Scientist: The target is ferrous iron transport protein A from the PVC group: MTTVHHSHQTHHPAPHHAGVPLTHTRPGQRIRVIAVDAGHALVARLCALGLTPGITAEVVAVGAGPVVLNVMGSRIVLGHGMADQVRVRLAPVASPAR

The starting nanobody, numbered sequentially along the chain, is: QVQLQESGGGLVQAGGSLRLSCAASGGTSSLKAHGWFRQAPGKEREFVAASIWGTGGTYYADSVRGRFTISRDNAKNTVYLEMNSLKPEDTAVYYCAADRGGDDGIMVLDDFDFWGQGTQVTVSS

Folding the sequences together gives this model.
């Protein structure tokens, strides 16, 4: 009789939202950058500021146009056109209070 | 060289109002953004409000949304912060800031090019 080997049980992360434009976020949310659909020069500028796929940031403000993010302590304003080209998902909350 | 001068701070009772002014001079036509920040004793400086040219957005920290309004008088090169329904936790030194910004639609708020010296706002209960 062969012992059935199970793969290690994996922890399923919280359900992910499909990637949404950064302009569809709300202040206070933590987000993870999925993709930047912009020209090469703008992508390079965002990377230099730390906004690369996989990085998490906090949404500080969302206006009629620009979005303000906190990226590793720096507050970065992305104009509406640029913010609309950055796709994100909500990042898991590390833990609730306690 | 851009210079910023805040005024309008002072002592006010909780529930009261103040209007801060930030007069800008020296090459102001290149400015693309204005902001207000504050620093309470023992705390790090925090963002309060910003006004950005181009797409024309205004932005507020959650703690002041609905109570504070940033505005600009282009003829006077002056930016205002109308503060209503003031609370003791609004007590801080308020700093005006301005930035030339890049043309790429990206701006770093905590690294504004120009800063004022600050004006004290004290809200007593």
């Amino acid at each position: 009789m062969t012992t059935v080997h199970h793969s290690h049980q994996t922890h399923h992360p919280a359900p992910h939202h499909a990637g949404v434009p950064l302009t569809h976020t709300r202040p206070g949310q933590r987000i993870r950058v999925i993709a930047v659909d912009a020209g090469h020069a703008l992508v390079a500028r965002l990377c230099a500021l730390g906004l690369t796929p996989g990085i998490t940031a906090e949404v500080v403000a969302v206006g009629a146009g620009p979005v303000v993010l906190n990226v590793m302590g720096s507050r970065i304003v992305l104009g509406h056109g640029m913010a609309d080209q950055v796709r994100v998902r909500l990042a898991p909350v590390a833990s609730p209070a306690r | 060289q851009v210079q910023l001068q805040e005024s309008g701070g002072g002592l006010v009772q909780a529930g009261g109002s103040l209007r801060l002014s930030c007069a800008a001079s020296g090459g102001t036509s290149s400015l693309k953004a204005h902001g207000w920040f504050r620093q309470a004793p023992g705390k790090e400086r925090e963002f309060v409000a910003a006004s950005i040219w181009g797409t024309g957005g205004t932005y507020y920290a959650d703690s002041v949304r609905g109570r504070f309004t940033i505005s600009r008088d282009n003829a006077k090169n002056t930016v205002y912060l109308e503060m209503n329904s003031l609370k003791p936790e609004d007590t801080a030194v308020y700093y005006c800031a301005a930035d030339r910004g890049g043309d790429d639609g990206i701006m770093v708020l905590d690294d504004f090019d120009f800063w004022g010296q600050g004006t004290q706002v004290t809200v007593s209960s």

All structures and binding changes here are computed, not measured.

The starting template has no reliable pose, so no contacts can be assigned to its CDR3 residues M107 and V108. Which way does binding move with M107→Y + V108→Y?

Colleague: Downward, by prediction. The variant has no reliable pose either, so contacts cannot explain the drop.

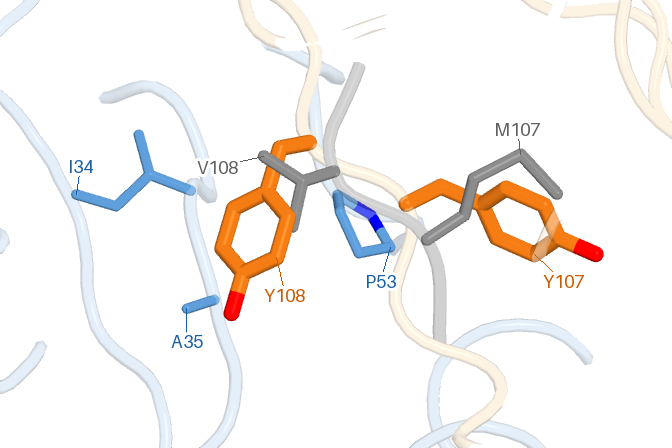
M107→Y + V108→Y near target I34, A35 and P53, with old side chains gray, new ones orange and target residues blue. These views use one predicted model apiece and draw its polar contacts as dashes; some don't hold up in repeat predictions, and the text doesn't count them.

Scientist: Y59 in CDR2 and D110 in CDR3 also lack assignable contacts. Does Y59→F + D110→P hurt?

Colleague: Yes, predicted binding falls. The variant sheds a hydroxyl and a negative charge, but with the pose still uncertain, the cause is unclear.

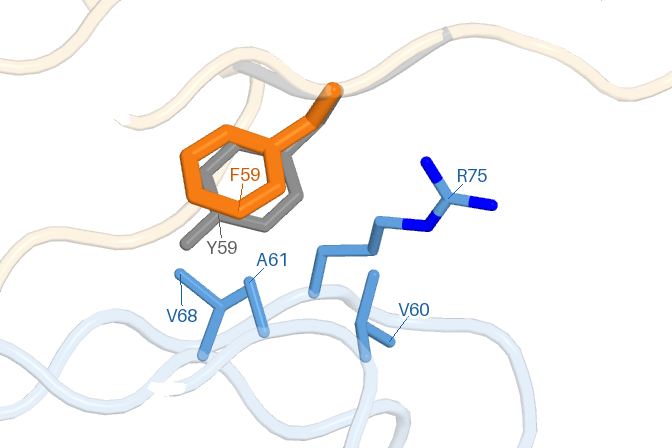
Y59→F near target V60, A61, V68 and R75.

Scientist: The same uncertainty covers I52 in CDR2 and G101 in CDR3. True or false: I52→F + G101→S binds about as well as the template?

Colleague: False; it is predicted to bind far better and becomes the template. A clear pose emerges, with F52 against target V77, L78 and G79, and S101 making a backbone hydrogen bond with target R45. The broad ring plausibly suits that nonpolar strand, though the mutations share the credit.

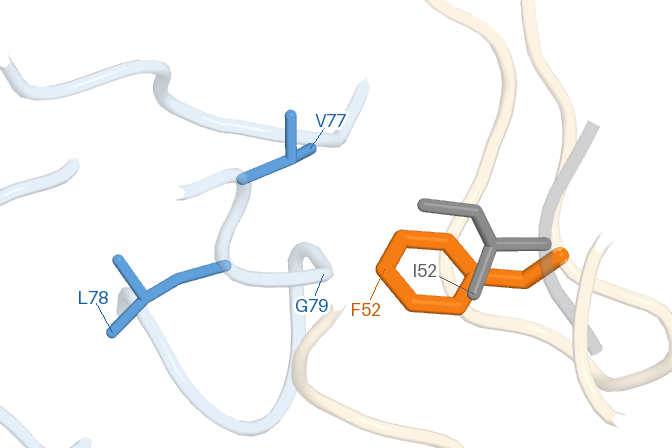
I52→F near target V77, L78 and G79.

Scientist: In CDR2, G56 grazes target G65, P66, G79 and H80, and Y59 rests on target A61 and V68. S101 has its bond to target R45. Would G56→P + Y59→R + S101→P make a poorer binder?

Colleague: Yes, a much poorer one in the model, with no dependable pose. Prolines may constrain both loops awkwardly, and arginine brings charge to a nonpolar patch.

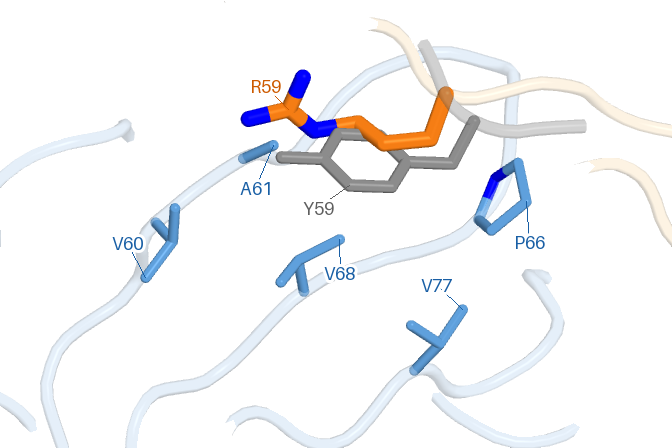
Y59→R near target V60, A61, P66, V68 and V77.

Scientist: G105 in CDR3 bonds backbone to backbone with target G79. Changing it alongside those same CDR2 positions, is it correct that G56→Q + Y59→M + G105→F outperforms the template?

Colleague: Incorrect; it is predicted to underperform badly, and the pose shifts. Q56 finds no steady partner, while M59 keeps target A61 and V68. F105 retains the backbone bond and reaches target L42 and M82, and binder I106 gains target L78. Those added contacts leave the loss unexplained.

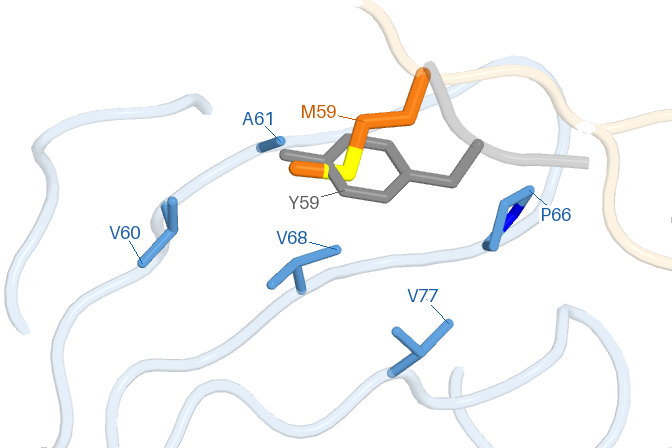
Y59→M near target V60, A61, P66, V68 and V77.

Scientist: L109 in CDR3 lies against target R75 and V77, with a backbone-to-backbone bond to R75. Y59 and S101 sit as before. Where does binding go with Y59→R + S101→G + L109→I?

Colleague: Sharply downward, by prediction, and the pose becomes uncertain. Arginine again replaces an aromatic ring, glycine may loosen CDR3, and isoleucine branches closer to the backbone. Any could contribute.

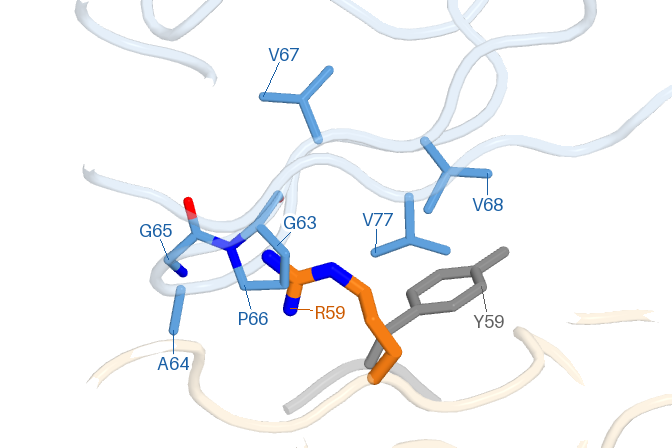
Y59→R near target G63 through V68, and V77.

Scientist: V108 touches target L49, while G56 makes only glancing contacts. Does G56→L + V108→I hurt?

Colleague: Yes, modelled binding weakens. L56 meets target G79 and I108 keeps target L49, but binder M107 loses its packing against target V77. The extra bulk may nudge CDR3 out of place.

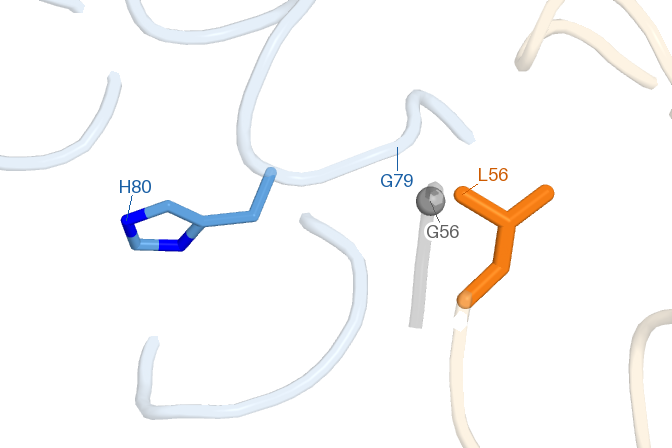
G56→L near target G79 and H80.

Scientist: G57, like G56, brushes target P66, and L109 holds target R75 and V77. True or false: G56→Q + G57→R + L109→F is about equal to the template?

Colleague: False; predicted binding is far worse, without a trustworthy pose. Replacing both glycines may strain the CDR2 turn, or phenylalanine may fit the target strand poorly.

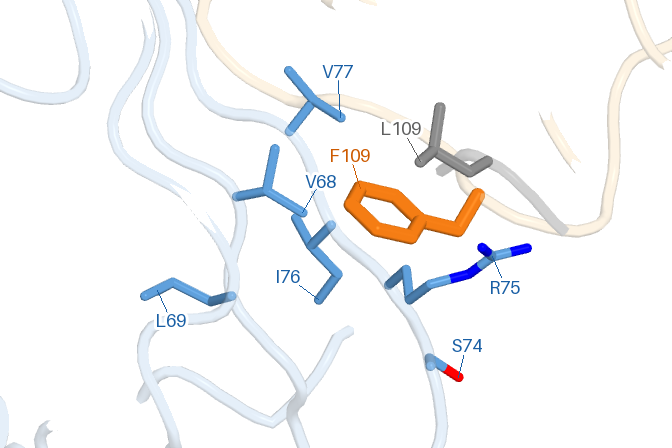
L109→F near target V68, L69 and S74 through V77.

Scientist: Y59 covers target A61 and V68, and G102 in CDR3 skims target R45. Would Y59→H + G102→R make a poorer binder?

Colleague: Yes, much poorer by prediction, with no settled pose. Histidine offers a smaller, more polar ring, and R102 could be repelled by target R45.

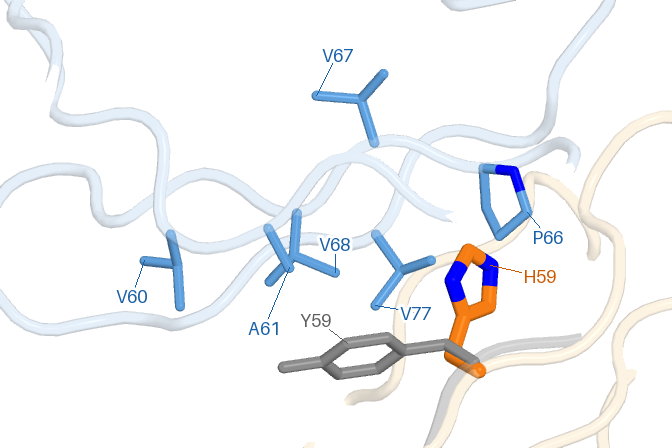
Y59→H near target V60, A61, P66, V67, V68 and V77.

Scientist: F52 spans target V77 to G79, and G102 is at the edge of target R45. Is it correct that F52→I + G102→A outperforms the template?

Colleague: Incorrect; it is expected to bind far more weakly. I52 only grazes target V77 and A102 has no lasting contact, although binder Y59 picks up target P66. This suggests the ring matters, but the alanine could also be costly.

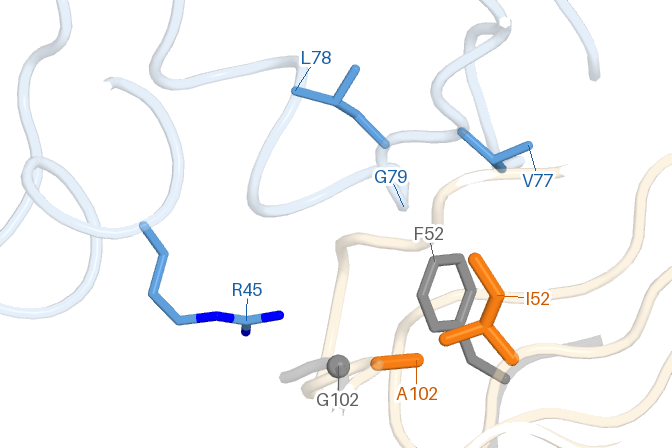
F52→I + G102→A near target R45, V77, L78 and G79.

Scientist: D103 lightly touches target R45, where S101 bonds, and F52 lies on its strand. Which way does F52→L + S101→N + D103→P move binding?

Colleague: Steeply downward in the model. L52 holds only target V77, N101 has no steady partner, and P103 brushes target P66, L78 and G79. Binder framework residue F47 gains target R75, apparently too little to offset the reduced coverage and lost hydrogen bond.

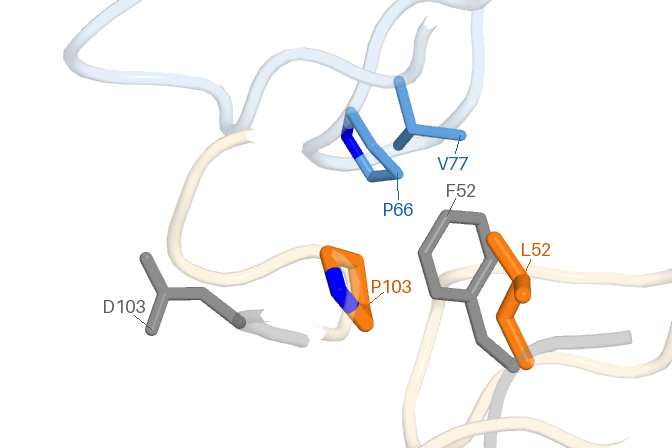
F52→L + D103→P near target P66 and V77.

Scientist: G56 skirts the target's loops, S101 bonds to target R45, and L109 rests on target R75 and V77. Does G56→Q + S101→E + L109→S hurt?

Colleague: Yes, heavily, the prediction says, and no clear pose remains. Serine probably cannot replace leucine's nonpolar surface, though the other mutations may matter too.

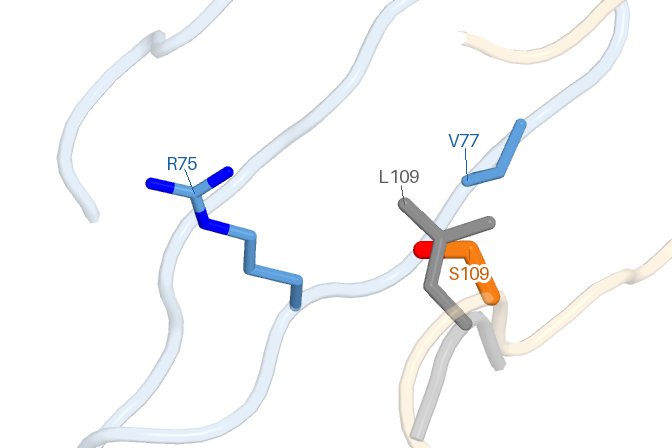
L109→S near target R75 and V77.

Scientist: I106 in CDR3 sits against target helix residues R45 and L46, and L109 against the strand. True or false: I106→V + L109→E roughly matches the template?

Colleague: False; computed binding is far worse and the pose is unreliable. Glutamate might seem a partner for target R75, but it also puts charge beside target V77. Valine, meanwhile, has less reach toward the helix.

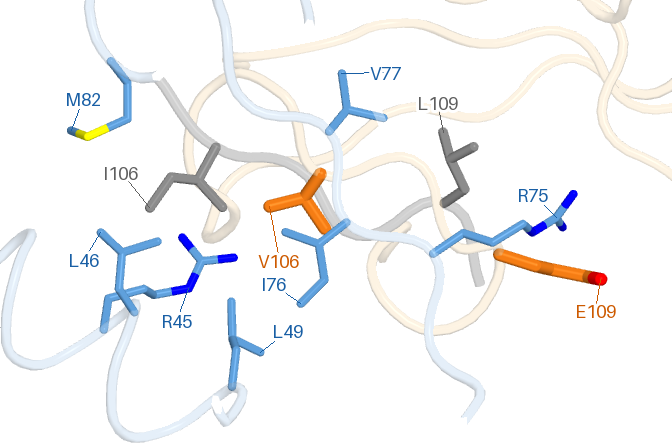
I106→V + L109→E near target R45, L46, L49, R75, I76, V77 and M82.

Scientist: G57 and T58 in CDR2 just reach target P66, and G105 has its backbone bond to target G79. Would G57→S + T58→A + G105→E make a poorer binder?

Colleague: No, a better one by prediction, and it becomes the template. S57 settles against target P66, which A58 still only brushes. E105 keeps the G79 bond, packs against target M82 and hydrogen-bonds to its backbone. Binder I106 trades target R45 for L78. Closer contact by either loop could explain the gain.

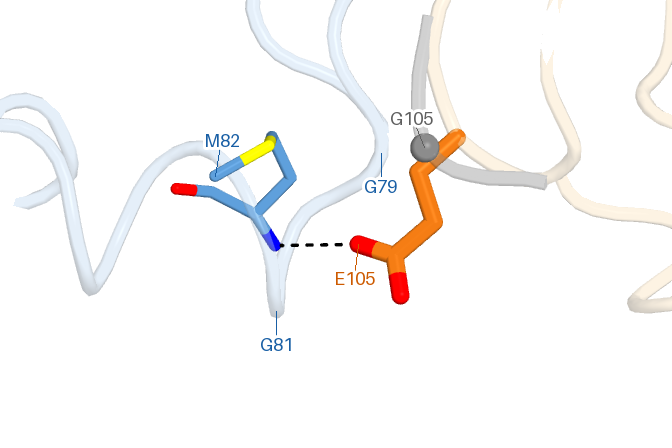
G105→E near target G79, G81 and M82.

Scientist: E105 now engages target G79 and M82, with L109 still on target R75 and V77. Is it correct that E105→N + L109→Q outperforms the template?

Colleague: Incorrect; its predicted binding is far weaker. Both bonds to the target's G79 and R75 backbone survive, but N105 loses the hydrogen bond to target M82 and Q109 loses target V77. Binder D110 also loses its salt bridge with target R75, and V108 moves from target L49 to I76. Backbone pairing alone seems insufficient.

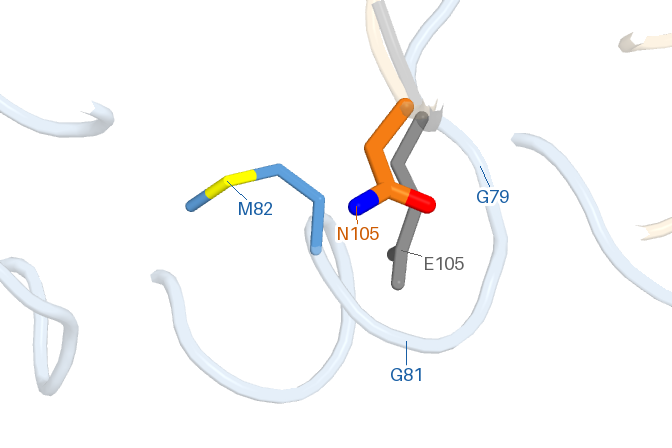
E105→N near target G79, G81 and M82.

Scientist: Neither T55 in CDR2 nor D104 in CDR3 touches the target consistently. Where does binding go with T55→S + D104→F?

Colleague: Upward, by prediction, making this the template. S55 stays uninvolved, while F104 nestles against target A41, L42, R45 and M82. Covering this largely nonpolar helical surface is the likely benefit, even though E105 gives up its contacts with target M82.

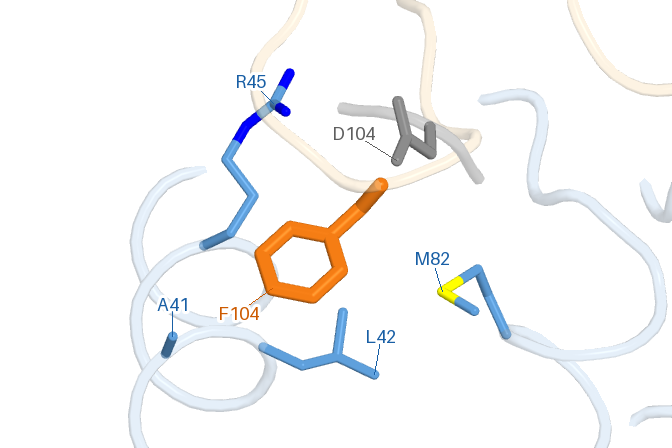
D104→F near target A41, L42, R45 and M82.

Scientist: F52 covers target V77 to G79, and D110 forms the salt bridge with target R75. Does F52→D + D110→Y hurt?

Colleague: Yes, predicted binding drops greatly and the pose is no longer credible. Aspartate is probably unsuited to the nonpolar strand, and tyrosine cannot supply the salt bridge.

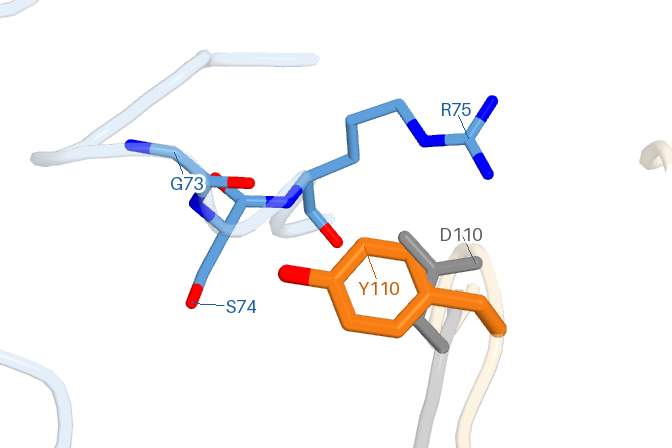
D110→Y near target G73, S74 and R75.

Scientist: Which design comes out best overall?

Colleague: The one carrying I52→F + T55→S + G57→S + T58→A + G101→S + D104→F + G105→E. It has a confident modelled interface and is predicted to bind far better than the start: QVQLQESGGGLVQAGGSLRLSCAASGGTSSLKAHGWFRQAPGKEREFVAASFWGSGSAYYADSVRGRFTISRDNAKNTVYLEMNSLKPEDTAVYYCAADRSGDFEIMVLDDFDFWGQGTQVTVSS

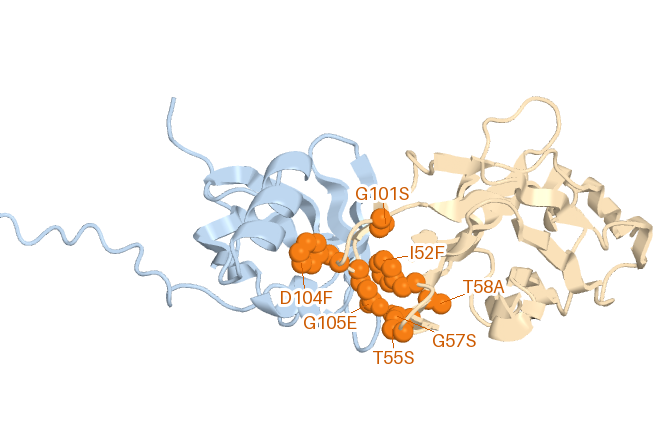
The final complex, with the target pale blue, the binder pale orange and changed side chains as orange spheres.

Scientist: What does this target want from a binder?

Colleague: The predictions favor a CDR3 that runs along the target strand, with binder E105, M107 and L109 bonding backbone to backbone with target G79, V77 and R75. Nonpolar side chains surround that pairing. Binder F52 covers target V77 to G79, Y59 covers A61 and V68, and M107 and L109 meet V77. On the helical side, binder F104 covers target A41, L42, R45 and M82, while I106 meets R45, L46 and L78. Acidic D110 complements target R75.

They disfavor smaller or charged residues at binder position 52, replacing Y59 or L109, removing the charge at 110, and enlarging G56 or G102. Every variant combines mutations, so these individual preferences remain inferences.